An arginine, flanked by a glycine and a serine, marked a loop at one side of the binding site on our target, a bacterial thioesterase. Beside that loop ran strands with several hydrophobic side chains. Every structure and every effect on binding that I describe was computed, and nothing was measured.

The target had this sequence: MTDASRTNASRTSASRTDAPAPQRADYRHFLVVPTRWMDNDVYGHVNNVVYYSYFDTVINRYLIDEGGLDIVNGPVIGLAAESHCRYRRAVAFPTDLDAGLRVGKLGRSSVRYDIALFPRGEPDAAAEGWFVHVFVDRGTRRPAPLPDRLREALARLA

The starting design was a helical minibinder of 68 residues: SDEAEELYNLLKAALDSDDDEEAEEYYYEAIELLFAIEDDDEDYEKYEDEYDKAMDLLVKLIQRKQSQ

Predicted complex (target, then binder):
Amino acid sequence: MTDASRTNASRTSASRTDAPAPQRADYRHFLVVPTRWMDNDVYGHVNNVVYYSYFDTVINRYLIDEGGLDIVNGPVIGLAAESHCRYRRAVAFPTDLDAGLRVGKLGRSSVRYDIALFPRGEPDAAAEGWFVHVFVDRGTRRPAPLPDRLREALARLA
Amino acid sequence: SDEAEELYNLLKAALDSDDDEEAEEYYYEAIELLFAIEDDDEDYEKYEDEYDKAMDLLVKLIQRKQSQ
């Protein structure tokens, strides 16, 4: 049973800059993601669109390395349904990022990941966001349940 | 079950809308609802078919966006 009052509260549109900053301790898994020369735009900072590639990197490396996702021949494919990134401060090559990952919601065929990007050596995140996968059967392209190993790996990050 | 039916209706509205902005509003609402629905064993077991139908529509929407 879904609590309607909790549903309404969770649907408030207020994502404010005064919300508490994410802490490293909020995240279950970390991957070092180097920024690259080409990530900087002409003004000397990582272009906003590149931040989503860092989200994809930490997510998919975890799915492959720990979840056993076989991107070439596996029975399921993750489709990107929606994502969001909140930018707190600029980052530039050659700074490395500690990408923190946790699972915010683990559904039957869907997963919400929560991510934060911490410049290495610094306590405060430069960006945070979320990303949604919906998994489908590779052949039929219809929603499919997560394979057991993938579900278990994701459950460790909940 | 009301949440699963609401999810289906939002996704159906997004698929059926002729107005791109309106369709995106329905889609965004559906994504928010999907992750507000609590995992309740009784509700999921009772209304699993409605949830599965909603997820089929969601996949259709995702795939339609990618083919554009």

That arginine was the target's Arg108. The binder met the site with its second and third helices, and each mutant was built on, and compared with, the best design so far, which I call the incumbent.

We began with Glu3Tyr/Glu38Arg/Ile62Thr, which ranked far worse. Ile62, on the binder's third helix, had rested against the target's Leu79, Ala81 and Val134, a greasy patch that threonine probably suits less well. Glu38 had only grazed the target's Lys105, and Glu3 had no steady partner. The mutant had no reliable pose, so I could not apportion the blame.

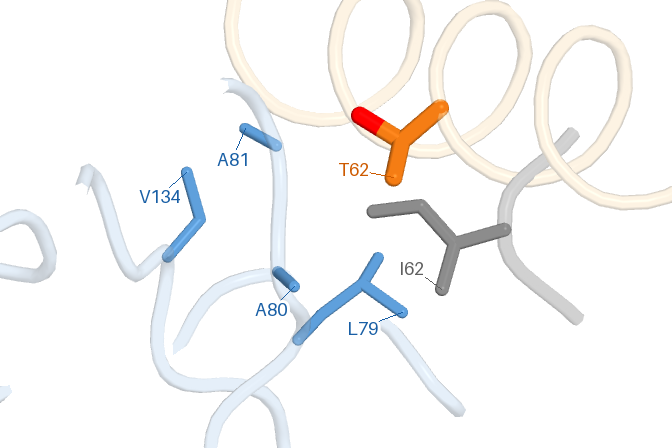
Ile62Thr is shown near Leu79, Ala81 and Val134, with the old side chain gray, the new one orange and target residues blue. Dashes in these pictures mark polar contacts in a single prediction; the text goes by what most predictions agree on, which may be fewer bonds.

Asp39Asn/Met55Phe/Ser67Ala was predicted to bind more tightly and became the incumbent. Phe55 kept methionine's contact with the target's Pro143 but not with Val134, Asn39 brushed the target's Leu106 and Gly107, and position 67 stayed out of contact. The pose also shifted: the binder's Glu38 now hydrogen-bonded to the backbone of Arg108, Glu32 paired with the target's Lys105, and Tyr28 met its Trp130. No single mutation could be credited.

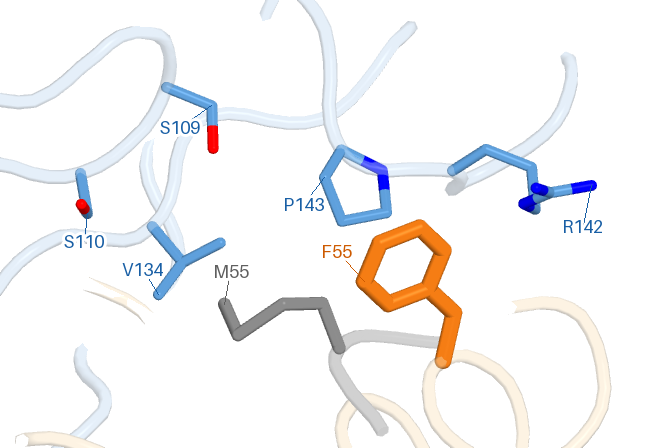
Met55Phe is shown with the target's Val134, Arg142 and Pro143.

With Glu21Lys, computed binding stayed about level, and the incumbent stood. Neither side chain at this second-helix position held a steady contact with the target, which probably explains why a charge reversal mattered so little.

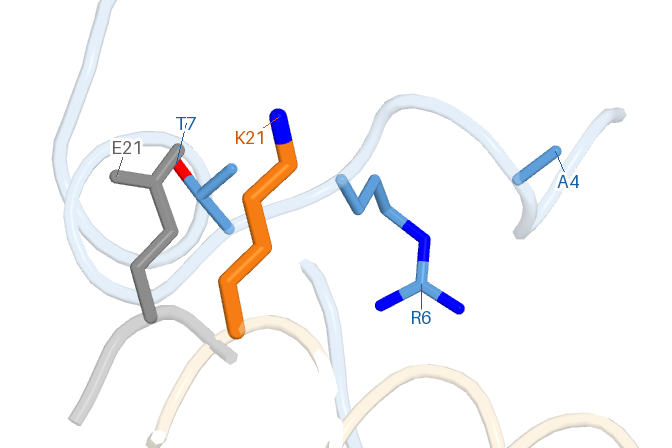
Glu21Lys is shown with the target's Ala4, Arg6 and Thr7.

Phe35Trp/Asp52Glu/Ile62Val ranked far worse. Phe35, on the binder's second helix, had nestled among the target's Lys105, Ser110, Val111, Arg112 and Val132. Asp52 had formed a salt bridge with the target's Arg142, and Ile62 had covered the Leu79 patch. Tryptophan may have been too bulky, or valine too short, but no dependable pose emerged to tell us.

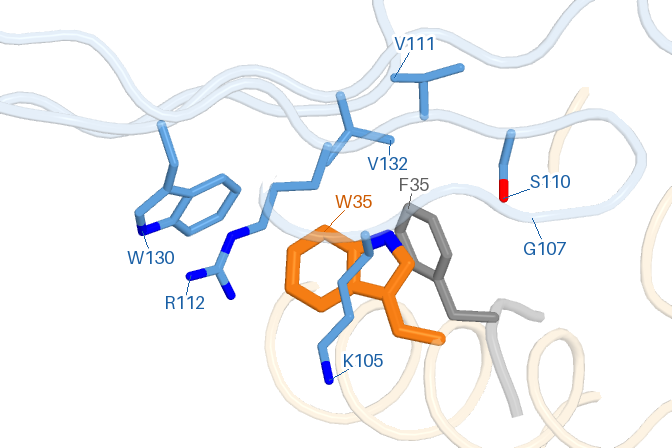
Phe35Trp is shown among the target's Lys105, Ser110, Val111, Arg112 and Val132.

Glu38Asp was computed to be unfavorable. The glutamate, on the second helix, had hydrogen-bonded to the target's backbone at Arg108, Ser109 and Ser110, and to both serine side chains. Aspartate merely grazed the target's Lys105, and the pose shifted, breaking the salt bridge from the binder's Glu32. The charge was the same, so I inferred that the loop needed glutamate's extra reach.

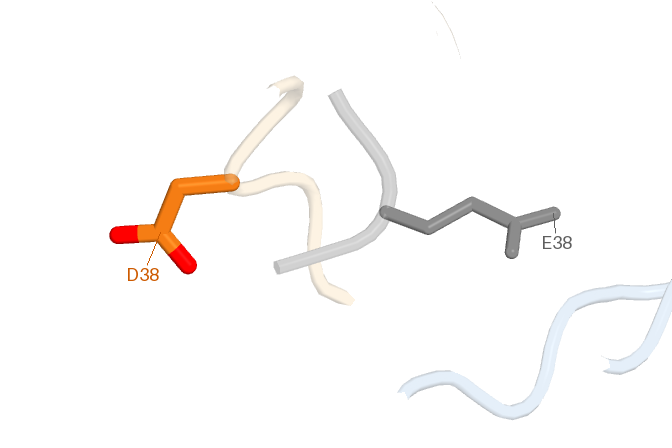
Glu38Asp is shown with the old binder laid onto the new pose and no target residue close enough to draw.

Tyr27Phe/Tyr44Glu/Glu48Ser ranked about the same and was set aside. Phe27 still lay against the target's Ala81 and Glu82, though without the hydroxyl that had bonded to the Ala81 backbone. On the third helix, positions 44 and 48 both let go of Arg108. In the shifted pose, the binder's Tyr47 met that arginine and Phe55 reached the target's Val136, which may have offset the losses.

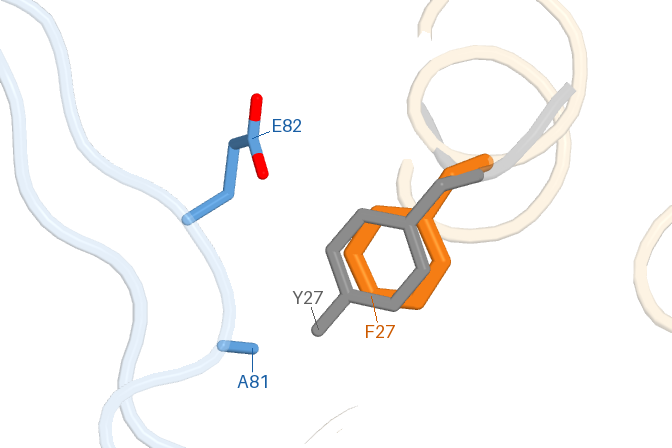
Tyr27Phe is shown beside the target's Ala81 and Glu82.

Tyr28Ser was predicted to boost binding, and it took over as incumbent. The tyrosine, on the second helix, had leaned on the target's Trp130, whereas serine hydrogen-bonded to the target's Glu82. A small hydroxyl donor apparently suited this spot beside a carboxylate better than a large ring did.

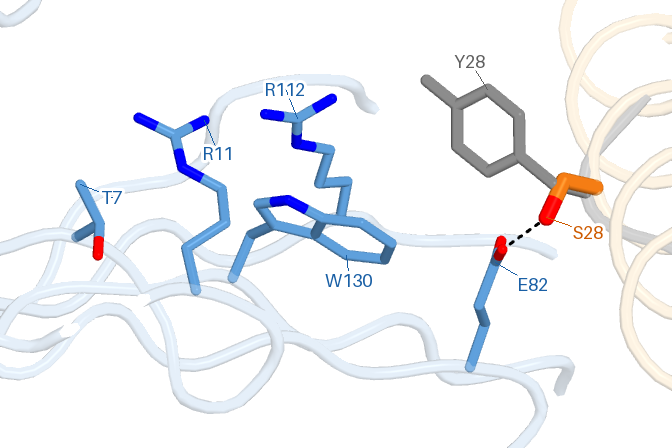
Tyr28Ser is shown with the target's Glu82, Arg112 and Trp130.

Computed binding went down with Phe35Met/Tyr44Phe/Leu58Met. Met35 kept the target's Lys105 and Val132 but lost Ser110, Val111 and Arg112. Phe44 still lay on Arg108 without the hydrogen bond, and position 58 remained marginal. I suspected that a flexible methionine filled the ring's space poorly, although the mutations were not separated.

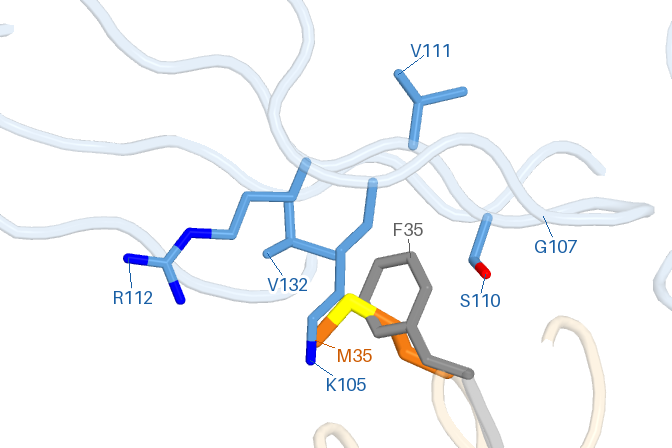
Phe35Met is shown among the target's Lys105, Ser110, Val111, Arg112 and Val132.

Ser28Ala/Glu38Ser/Tyr44Arg was predicted to bind far more weakly. Alanine could not hydrogen-bond to the target's Glu82, and Ser38 made no steady contact with the loop that glutamate had gripped. Arg44 still touched the target's Arg108, but lost the hydrogen bond and set like charges together. Any of these could have contributed.

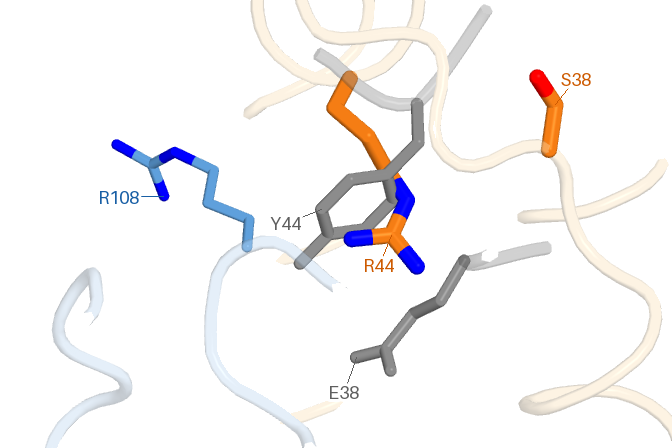
Glu38Ser and Tyr44Arg are shown with the target's Arg108, the old binder laid onto the new pose.

Phe35Asn, on its own, ranked far worse. Of the ring's partners on the target, asparagine kept only Arg112, touching it and hydrogen-bonding to it through the binder's backbone. The pose moved, and the binder's Ser28 and Glu32 lost their polar links. A small polar side chain seemed no substitute for an aromatic ring lying across valines and the hydrocarbon stems of lysine and arginine.

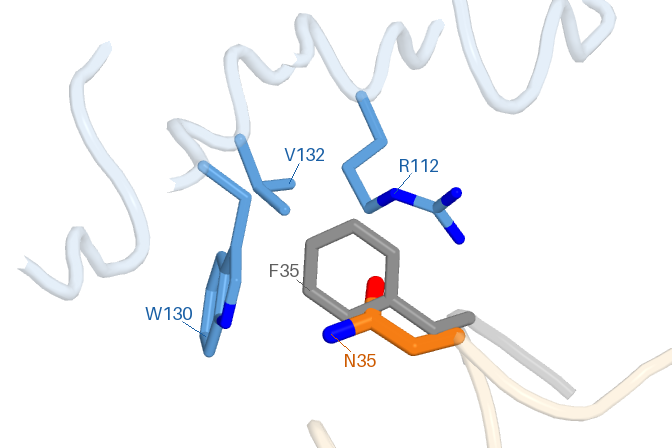
Phe35Asn is shown with the target's Arg112, Trp130 and Val132, the old binder laid onto the new pose.

Glu45Asp was computed to be roughly neutral and was not kept. On the third helix, aspartate formed a salt bridge with Arg108, which glutamate had only skimmed. Ion pairs at a protein surface compete with water, and perhaps for that reason this one added no clear benefit.

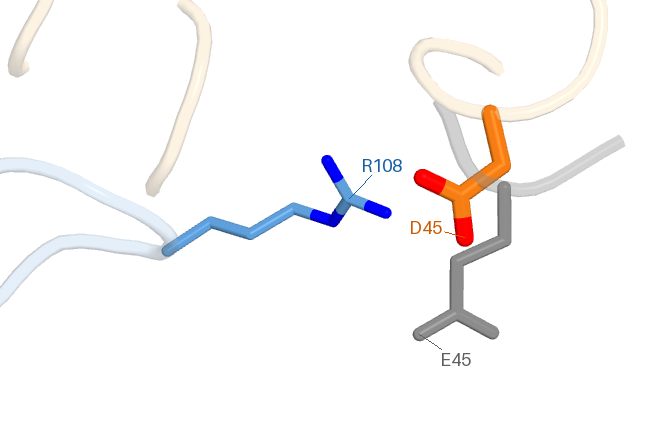
Glu45Asp is shown beside the target's Arg108.

Glu25Arg also left the ranking about where it was, so the incumbent stayed. Like position 21, this second-helix position had no steady target partner with either charge.

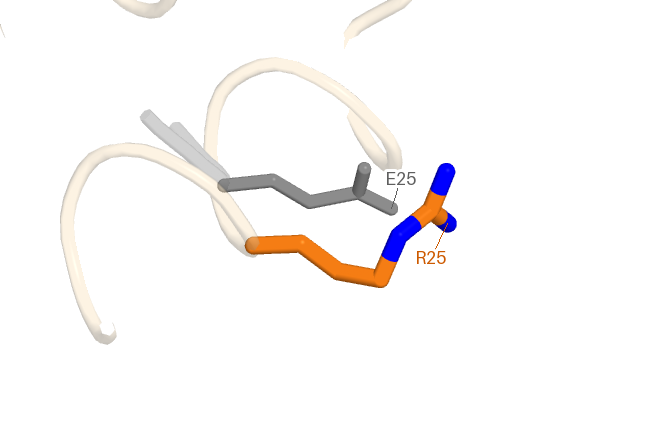
Glu25Arg is shown with no target residue close enough to draw.

Glu38Gln was predicted to diminish binding. Glutamine has glutamate's length, yet it kept only a hydrogen bond to the target's Ser109 and lost those to the loop backbone. Reach alone was apparently insufficient. A carboxylate accepts hydrogen bonds strongly through both oxygens, which probably suited the loop's clustered donors better than a neutral amide.

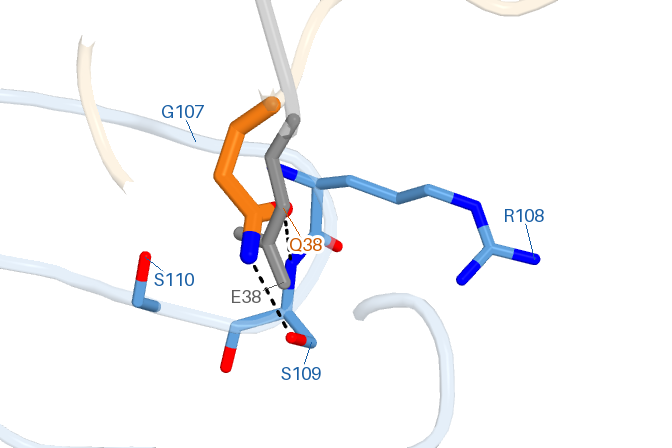
Glu38Gln is shown with the target's Gly107, Arg108, Ser109 and Ser110.

For Glu38Arg, computed binding fell steeply. Arginine made no steady contact with the target, and new contacts from the binder's Tyr27, Asp56 and Leu58 did not compensate. A bulky, positive hydrogen-bond donor was presumably a poor match for a loop offering donors and an arginine of its own.

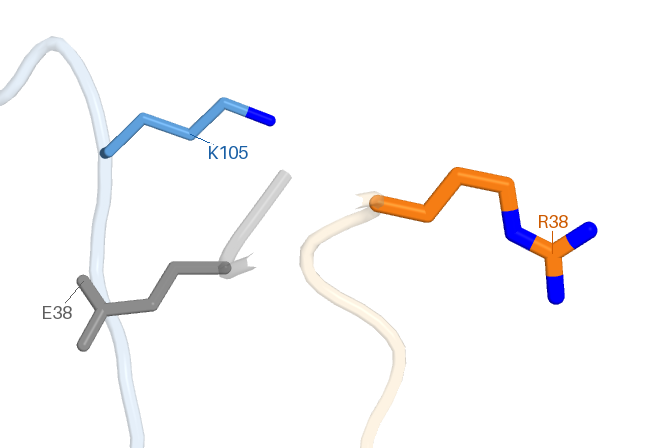
Glu38Arg is shown with the target's Lys105, the old binder laid onto the new pose.

Asp43Val ranked better and became the incumbent. Neither residue at this third-helix position touched the target steadily, so its own contacts did not explain the gain. Elsewhere, the binder's Ile31 now met the target's Val132, and Phe55 met Val134 and Val136. The mutation may have subtly changed how the helices sat.

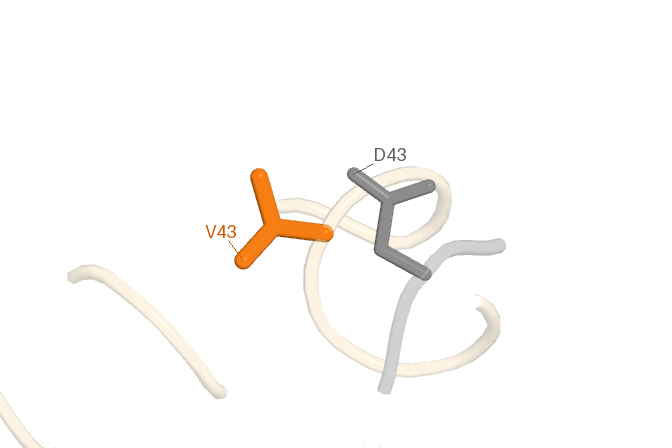
Asp43Val is shown with no target residue close enough to draw.

Tyr44Leu/Lys46Arg/Gln66Ala made little difference to predicted binding and was not adopted. Leucine lay against Arg108 without tyrosine's hydrogen bond, while positions 46 and 66 stayed out of contact. The binder's Glu38 lost its bond to the side chain of the target's Ser109 but held the loop backbone. Both lost bonds therefore looked dispensable.

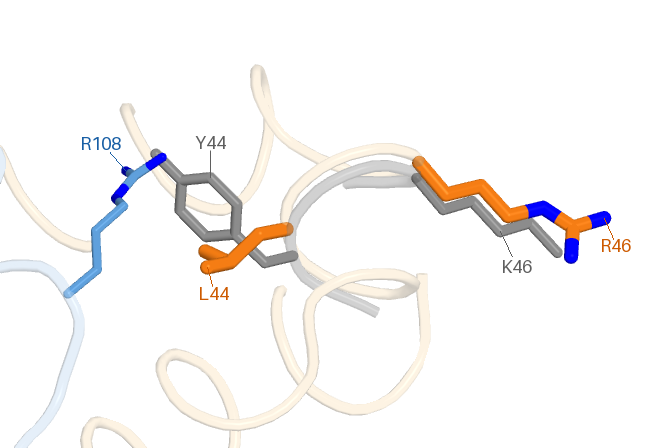
Tyr44Leu and Lys46Arg are shown with the target's Arg108.

Glu32Asp ranked level with the incumbent, which stayed in place. The shorter acid, on the second helix, preserved the salt bridge to the target's Lys105. A flexible lysine can presumably adjust to its partner in a way that the loop backbone facing position 38 could not.

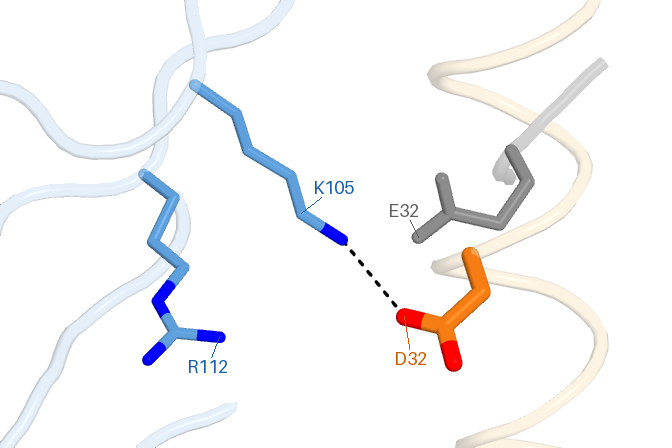
Glu32Asp is shown with the target's Lys105 and Arg112.

Leu34Ser/Asn39Tyr/Tyr51Met was computed to be strongly unfavorable. The original residues had only brushed the target, Leu34 at Ser110, Asn39 at Leu106 and Gly107, and Tyr51 at Ser109. None of their replacements made steady contact. The pose shifted, and the binder's Glu38 lost its hold on Gly107 and Arg108. One or more of these lightly touching residues may thus have helped position the glutamate.

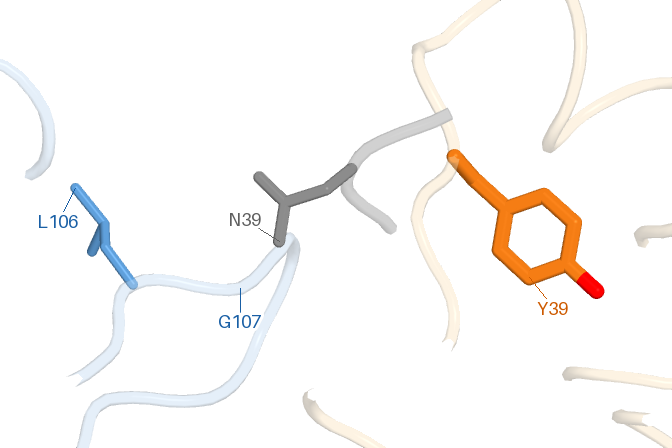
Asn39Tyr is shown beside the target's Leu106 and Gly107.

Computed binding went up with Asp41Ala/Tyr44Leu/Asp52Glu, and all three mutations were kept. Glu52 maintained the salt bridge to the target's Arg142 and also lay against Pro143. Leu44 rested on Arg108, and Ala41 had no steady partner. Nearby, the binder's Glu48 paired with Arg108 and Tyr51 met Pro143, while Asp56 released Arg142 and Glu38 lost its bond to the Ser109 side chain. The longer acid at 52 plausibly helped, but it was never tested alone.

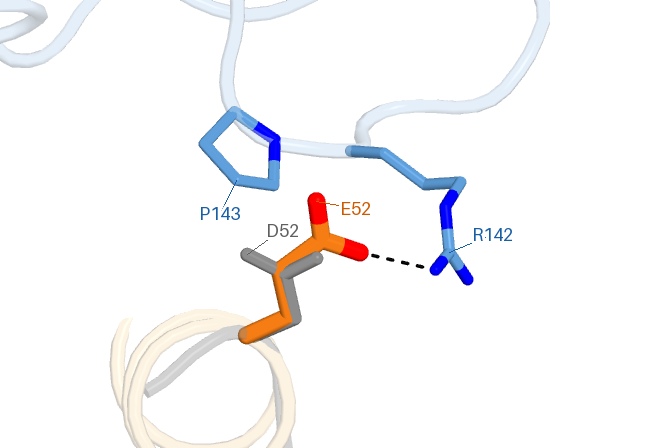
Asp52Glu is shown with the target's Arg142 and Pro143.

That mutant was the best design overall, ranking far better than the start, with a confidently predicted interface. It carried Tyr28Ser/Asp39Asn/Asp41Ala/Asp43Val/Tyr44Leu/Asp52Glu/Met55Phe/Ser67Ala.

Its sequence was: SDEAEELYNLLKAALDSDDDEEAEEYYSEAIELLFAIENDAEVLEKYEDEYEKAFDLLVKLIQRKQAQ

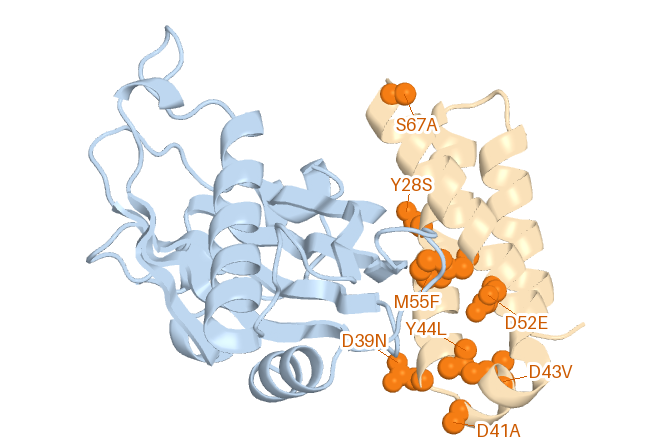
The final complex is shown with the target pale blue, the binder pale orange and the side chains that differ from the start as orange spheres.

So what did this target want from a binder? Above all, the predictions favored two residues on the binder's second helix. One was glutamate at 38, with the length and charge to engage the target's backbone from Arg108 to Ser110. The other was phenylalanine at 35, lying across the target's Lys105, Val111, Arg112 and Val132. Alongside them, the predictions favored serine at 28 for the target's Glu82, and accepted either acid at 32 for its Lys105.

On the third helix, the best-ranked design placed hydrophobic Phe55, Val59 and Ile62 over the surface running from the target's Pro143 through Val136 and Val134 to Leu79 and Ala81. It also offered acids at 48 and 52 to the target's Arg108 and Arg142. These choices were less certain, since none was tested alone, and the acid at 48 could be lost in one combination without a clear cost. Valine at 43 was favored without touching the target, while the charge at 21 and 25 hardly mattered.

The predictions argued against shortening, neutralizing or reversing the acid at 38, and against exchanging the ring at 35 for a small polar group. More tentatively, they discouraged other replacements at 35, shrinking Ile62, or changing the binder's Leu34, Asn39 and Tyr51 together.